# Minibinder mutations against a Bacteroidota SEC-C domain-containing protein

The target is a SEC-C domain-containing protein from Bacteroidota.

Target sequence: MPISHEINAVLTNYSGLKQINENLVCGTIGLSDGDSYEIEANLSQYPKFFPSVKEVGGRIPVKMDRHVYPSSGNCCFTTRAKSQILLKTKVKSLLQFFDWILVPFFENNSFYEIHSHYFGEEYSHGENGIIESYKDILKIDDTLITAKTMIQATKSKFFKEHQNCYCGSGRRLRKCANGKHINYLRHLYLVDKDVIQSDLNSFKDSIDEFLESRQGY

Starting binder sequence: MEELKKILEKLKGKSKEEIKKELDKLPKELDDFRFFLKAALVEGKLTPEKIIEIYKNSKDFKEAMDNIAAQ

Here is the predicted structure of the unmutated complex.
């Protein structure tokens, strides 16, 4: 579907938004409870990644613990790897991004403003958050198995369904966990290799910082 | 390779900081292996001596990583 058709669908369903230029949509997002947020959505990297969205009405402090990157002012919805998986599986249109990712993000901020905590799970936005996201993709808790599996995904275009499962159970991949583990590995292989490598490099940096002995956790 | 053996033998009895320095001497084509060894040491599952033993009994780096992760 052409990007222009996708933008028109958003503008039709979010009447407070206007297209400013070919890659920029700005205006007001209204929530079902009557709350609203002022945004700037940059589409230049969509659909490879989620749009970059800034909250510009002064509602959300620009701090990592409020899920806003200090360097850019952009909202942090999820990791880059998970955003690619979602875009290739479940978030198939820009309108779905607004409905299923952006609006719930703002609803959670509105919840936080009342309750002083978010509902649901939070991720660390540093290197620890990156490895945890891959553990979540693969549905395992082991750091070394996760790292090994990420490395293999950067080195190989394919995996074999009859190979031993990545989880270390000794079971064949296509049968392990009632066929769930092969699907998780397929999701990992949907992530572009340069994204996995960039995430590995970040994880390598965090390991080096720990080994320098002066950095506590 | 001769260089790799020399670097791995230097890991015996070393501190975390010394091990990082020695592993950083590995050539760039072994970057993923260097990272994996560092991660294994940080996780605390293996000693440098055990890692060397596993590497010597593995036919390639992939098998070495599989065997280290299985510990």

All structures and binding effects described here come from computation, not from measurement.

## Proline at 39

Proline in place of the binder's Ala39 is predicted to bind far more weakly than the parent sequence, here the starting design. Alanine only grazes the target's Leu144 and Ile207, and the variant has no reliable placement. Proline lacks a backbone NH and probably disrupts helix 3, the binder's main contact helix.

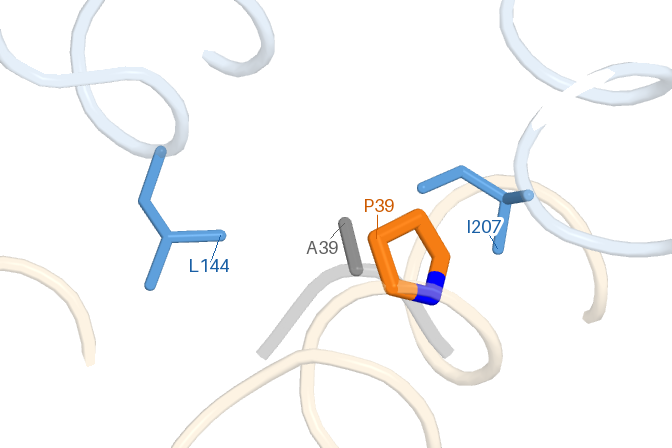
Proline in place of Ala39, overlaid on the parent's pose near Leu144 and Ile207, with the old side chain gray, the new one orange and target residues blue. Each close-up shows one of several predicted models, with close polar atoms joined by dashes; some don't hold up in repeat predictions, and the text doesn't count them.

## Tyrosine at 31

With tyrosine in place of Asp31, the variant ranks far worse, and its pose is uncertain. The aspartate in helix 3 forms a salt bridge with the target's Lys204, which a bulky, neutral ring cannot reproduce.

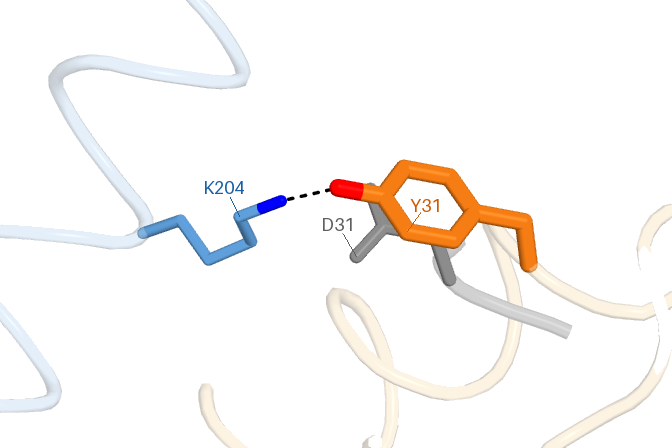
Tyrosine in place of Asp31, beside target Lys204.

## Leucine at 17, valine at 40

Leucine in place of Glu17 and valine in place of Ala40 come out far behind in the prediction. In the parent, Glu17 brushes the target's Leu211 and Ala40 rests against its Leu144. The variant docks unreliably, perhaps because position 40 has little room, though neither mutation is tested alone.

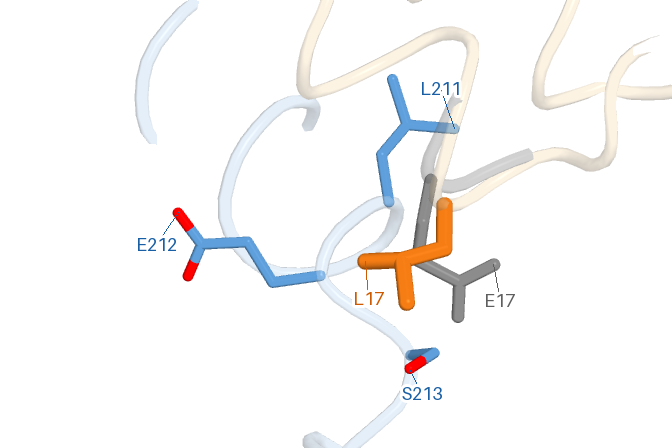
Leucine in place of Glu17, overlaid on the parent's pose near target Leu211, Glu212 and Ser213.

## Arginine at 38

Arginine in place of Lys38 is computed to be highly unfavorable. The lysine, in helix 3, pairs with the target's Asp208 and lies against its Leu211. Arginine keeps the charge yet yields no dependable pose, suggesting that shape matters here too.

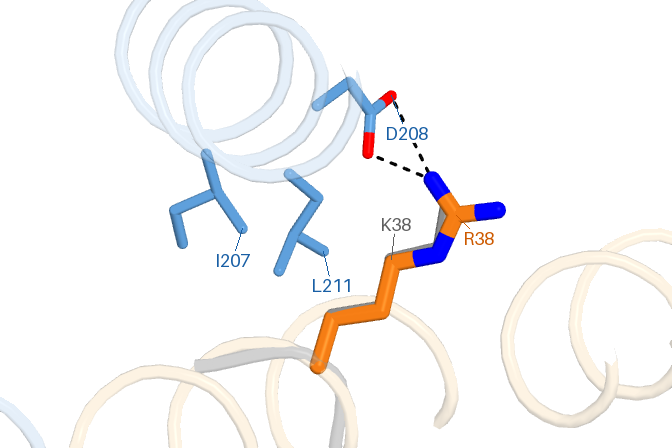
Arginine in place of Lys38, with target Ile207, Asp208 and Leu211.

## Arginine at 45

Arginine in place of Lys45, in the loop after helix 3, ranks better and enters the parent sequence. Both side chains form a salt bridge with the target's Asp142 and touch its Leu144, while the binder's Glu43 loses contact with target Thr143. The contacts do not explain the gain, although arginine's broad charged group may engage the carboxylate better.

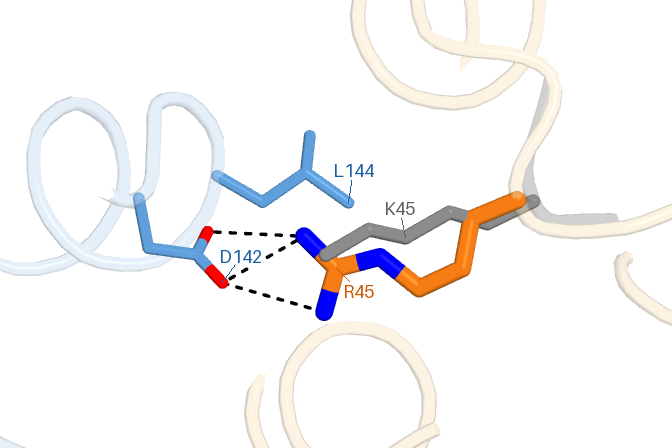
Arginine in place of Lys45, with target Asp142 and Leu144.

## Tyrosine at 38, glutamate at 65

A variant with tyrosine in place of Lys38 and glutamate in place of Met65 is predicted to bind much more weakly, with no settled pose. It gives up the charge that pairs with target Asp208 and the methionine, in helix 5, that leans on target Lys148. Either loss could be responsible.

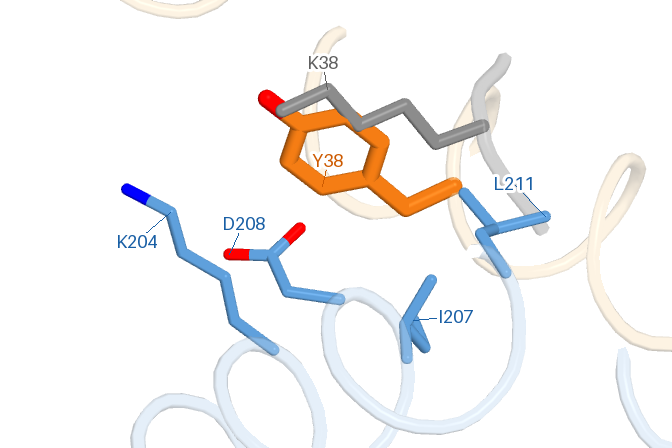
Tyrosine in place of Lys38, with target Lys204, Ile207, Asp208 and Leu211.

## Arginine at 16, glutamate at 38, isoleucine at 39, leucine at 69

Arginine in place of Lys16, glutamate in place of Lys38, isoleucine in place of Ala39 and leucine in place of Ala69 together rank worse. Arg16 gains a salt bridge to target Asp208, Ile39 reaches target Thr143, Leu144 and Ile207, and Leu69 still meets target Lys148. However, Glu38 puts a negative charge beside Asp208, and the binder's Lys20, Phe35 and Val42 each lose a hydrophobic contact. These costs may outweigh the gains.

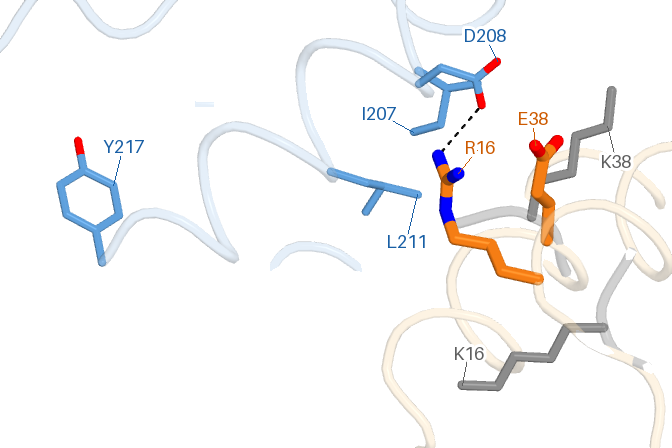
Arginine in place of Lys16 and glutamate in place of Lys38, with target Ile207, Asp208, Leu211 and Tyr217.

## Glutamine at 36, tryptophan at 45

The prediction puts glutamine in place of Phe36, combined with tryptophan in place of Arg45, far behind. The variant cannot be placed with certainty. It loses both a ring lying across the target's Leu144 and Lys148 and the charge partner of its Asp142, so the two effects cannot be separated.

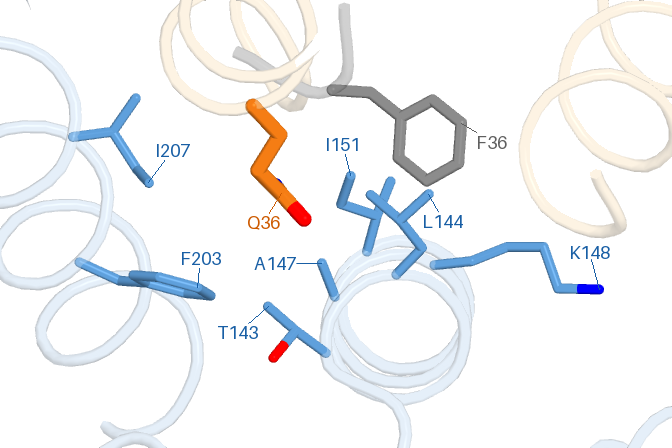
Glutamine in place of Phe36, overlaid on the parent's pose near target Leu144, Ala147, Lys148 and Ile151.

## Lysine at 17, leucine at 39

Lysine in place of Glu17 and leucine in place of Ala39 are predicted to bind more tightly, and both join the parent sequence. Position 17 stays at the fringe of the interface. Leu39 nestles among the target's Thr143, Leu144, Phe203 and Ile207, a largely hydrophobic patch that alanine hardly reaches. The binder's Glu43 regains target Thr143, while its Phe35 leaves target Leu200. Filling the patch is the likelier cause, though the lysine may contribute.

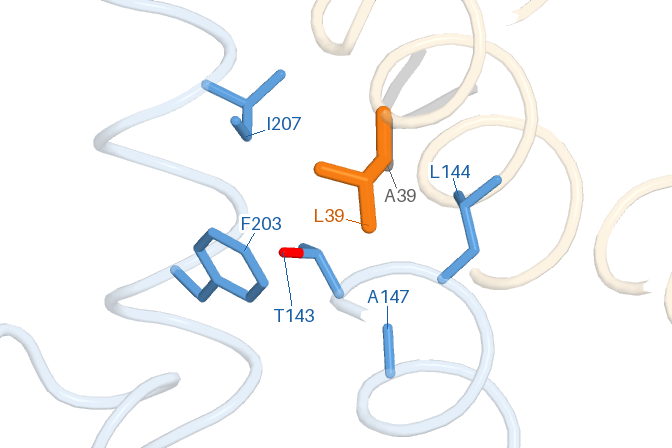
Leucine in place of Ala39, with target Thr143, Leu144, Phe203 and Ile207.

## Isoleucine at 35, leucine at 36, tryptophan at 39, glutamine at 65

Isoleucine in place of Phe35, leucine in place of Phe36, tryptophan in place of Leu39 and glutamine in place of Met65 rank far worse, leaving the binding mode unresolved. The parent's Phe35 spans target Ala147, Ile151, Phe203 and Lys204. Shrinking both phenylalanines while enlarging position 39 probably spoils the central fit.

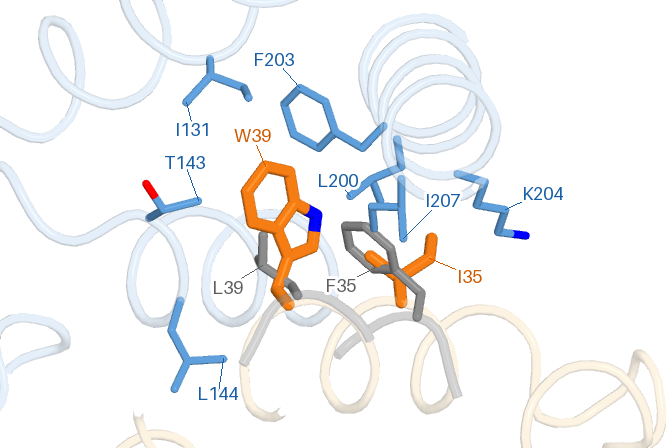
Tryptophan in place of Leu39 and isoleucine in place of Phe35, with target Leu144, Leu200, Phe203 and Ile207.

## Isoleucine at 20, leucine at 51, phenylalanine at 55, methionine at 64

Isoleucine in place of Lys20, leucine in place of Ile51, phenylalanine in place of Tyr55 and methionine in place of Ala64 come out ahead in the prediction. All four pass into the parent sequence. Ile20, in helix 2, keeps only the contact with target Leu211, giving up Asp208 and a salt bridge to Glu212. The other three make no lasting target contact, and the binder's Val42 loses target Ile207. The contacts leave the gain unexplained; better packing within the binder is one possibility.

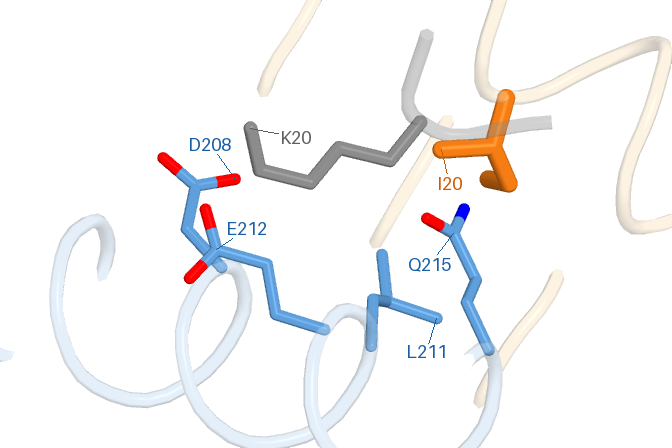
Isoleucine in place of Lys20, with target Asp208, Leu211, Glu212 and Gln215.

## Tryptophan at 20, leucine at 40, lysine at 45, tyrosine at 69

Tryptophan in place of Ile20, leucine in place of Ala40, lysine in place of Arg45 and tyrosine in place of Ala69 are computed to be strongly unfavorable. Trp20 adds contact with target Gln215, Leu40 stays on target Leu144, and Tyr69 gains a backbone hydrogen bond to target Lys148. Yet position 45 loses its salt bridge to target Asp142, and the binder's Met65 and Asp66 both leave Lys148. The larger side chains may shift the binder out of position.

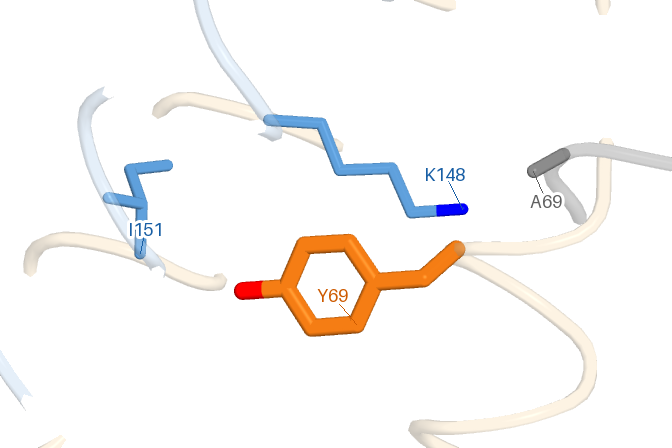
Tyrosine in place of Ala69 near target Lys148 and Ile151, with the parent overlaid on the variant's pose.

## Valine at 20, tyrosine at 36, valine at 39, aspartate at 43

Valine in place of Ile20, tyrosine in place of Phe36, valine in place of Leu39 and aspartate in place of Glu43 rank about level with the parent sequence, which is retained. Val20 keeps target Leu211, and Tyr36 adds target Ile151. Val39 falls short of target Phe203, and Asp43 sits near the like charge of target Asp142. Gains and losses may cancel.

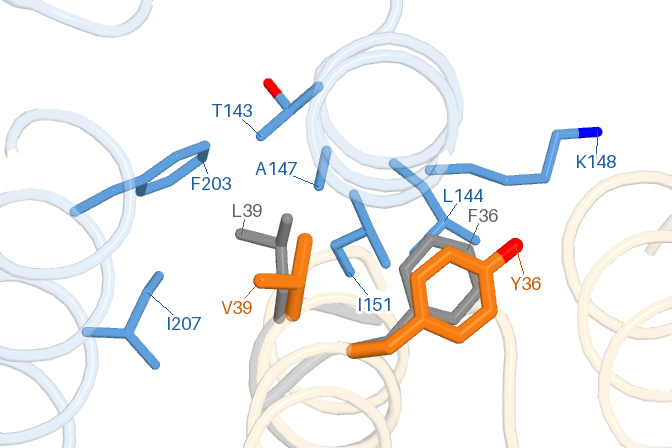
Valine in place of Leu39 and tyrosine in place of Phe36, with target Leu144, Lys148, Ile151 and Phe203.

## Asparagine at 32

Asparagine in place of Asp32, in helix 3, leaves predicted binding essentially unchanged and is not kept. It still touches target Ile151 but trades salt bridges with the target's Lys155 and Lys204 for a hydrogen bond to its Gln197. The charge here appears replaceable.

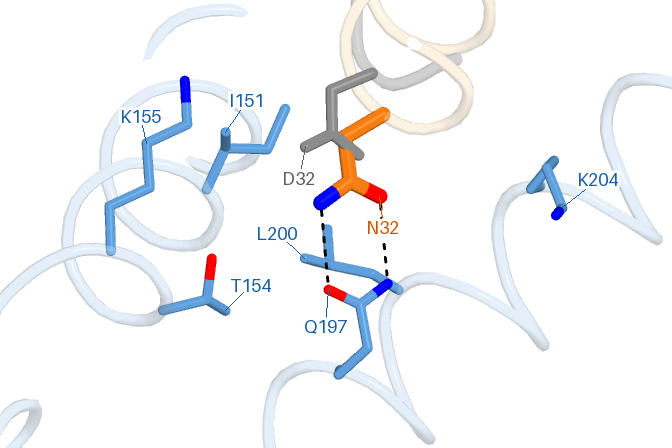
Asparagine in place of Asp32, with target Ile151, Lys155, Gln197 and Lys204.

## Asparagine at 32, isoleucine at 35, glutamate at 38, phenylalanine at 39

With asparagine in place of Asp32, isoleucine in place of Phe35, glutamate in place of Lys38 and phenylalanine in place of Leu39, the variant ranks far worse and lacks a trustworthy pose. Asn32 is neutral alone, so suspicion falls on the reshaped hydrophobic center and the reversed charge facing target Asp208.

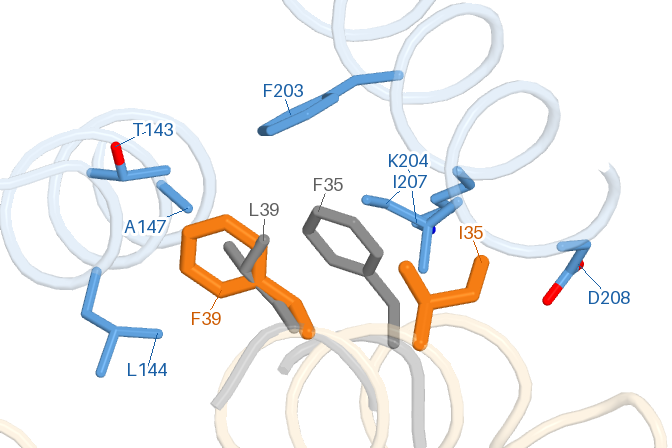
Isoleucine in place of Phe35 and phenylalanine in place of Leu39, overlaid on the parent's pose near target Leu144, Ala147, Phe203 and Ile207.

## Aspartate at 30 and 47, leucine at 55, phenylalanine at 65

Aspartate in place of both Leu30 and Thr47, leucine in place of Phe55 and phenylalanine in place of Met65 are predicted to bind more weakly. Phe65 touches target Lys148 and Ile151 as methionine does, and the other positions have no persistent target contact. The cause is unclear and may lie in the binder's own fold.

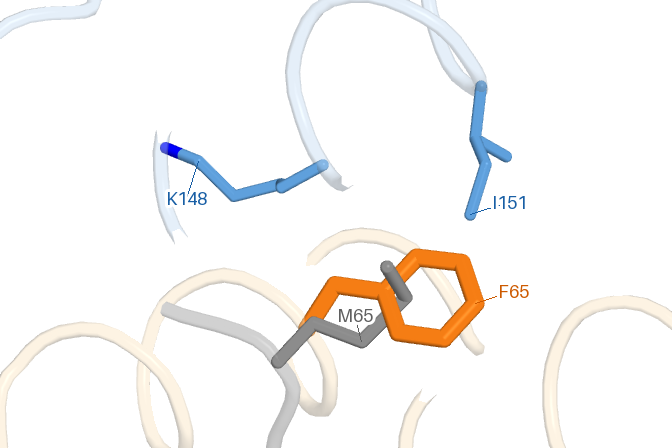
Phenylalanine in place of Met65, with target Lys148 and Ile151.

## Arginine at 17

Arginine in place of Lys17 ranks about the same, so the lysine stays. Lysine skims the target's Gln215, whereas arginine lies against its Tyr217. This peripheral contact seems to add little.

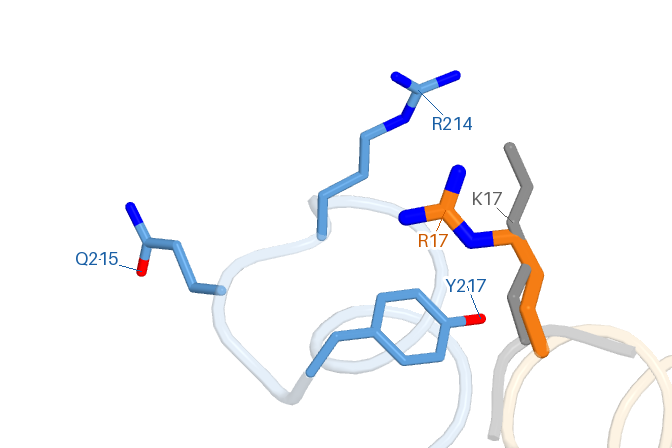
Arginine in place of Lys17, with target Arg214, Gln215 and Tyr217.

## The resulting design

The best design carries Lys17, Ile20, Leu39, Arg45, Leu51, Phe55 and Met64. It ranks far better than the start, and its interface is predicted with confidence.

Final binder sequence: MEELKKILEKLKGKSKKEIIKELDKLPKELDDFRFFLKLALVEGRLTPEKLIEIFKNSKDFKEMMDNIAAQ

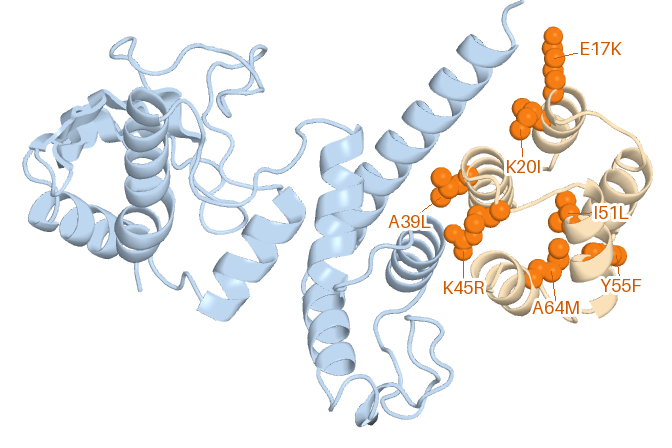
The final complex, with the target pale blue, the binder pale orange and side chains that differ from the start as orange spheres.

## What the target wants

The predictions favor a hydrophobic face on binder helix 3, set against the target's Leu144, Ala147, Ile151, Phe203 and Ile207. This means phenylalanine at 35, an aromatic ring at 36, a medium aliphatic side chain such as leucine at 39, and alanine at 40. The binder's Ile20 and Val42 cover target Leu211, and its Met65 meets target Lys148 and Ile151.

Around this center they favor complementary charges: binder Asp31 with target Lys204, Lys38 with Asp208, and Arg45 with Asp142. Binder Asp66 also pairs with target Lys148, though it is never mutated. Position 32 accepts aspartate or asparagine, and position 17 lysine or arginine.

Single mutations argue against proline at 39, tyrosine at 31 and even arginine at 38. Evidence from combined mutations, which is less certain, argues against an acid at 38, aromatic rings at 39, larger residues at 40 and removing the rings at 35 or 36.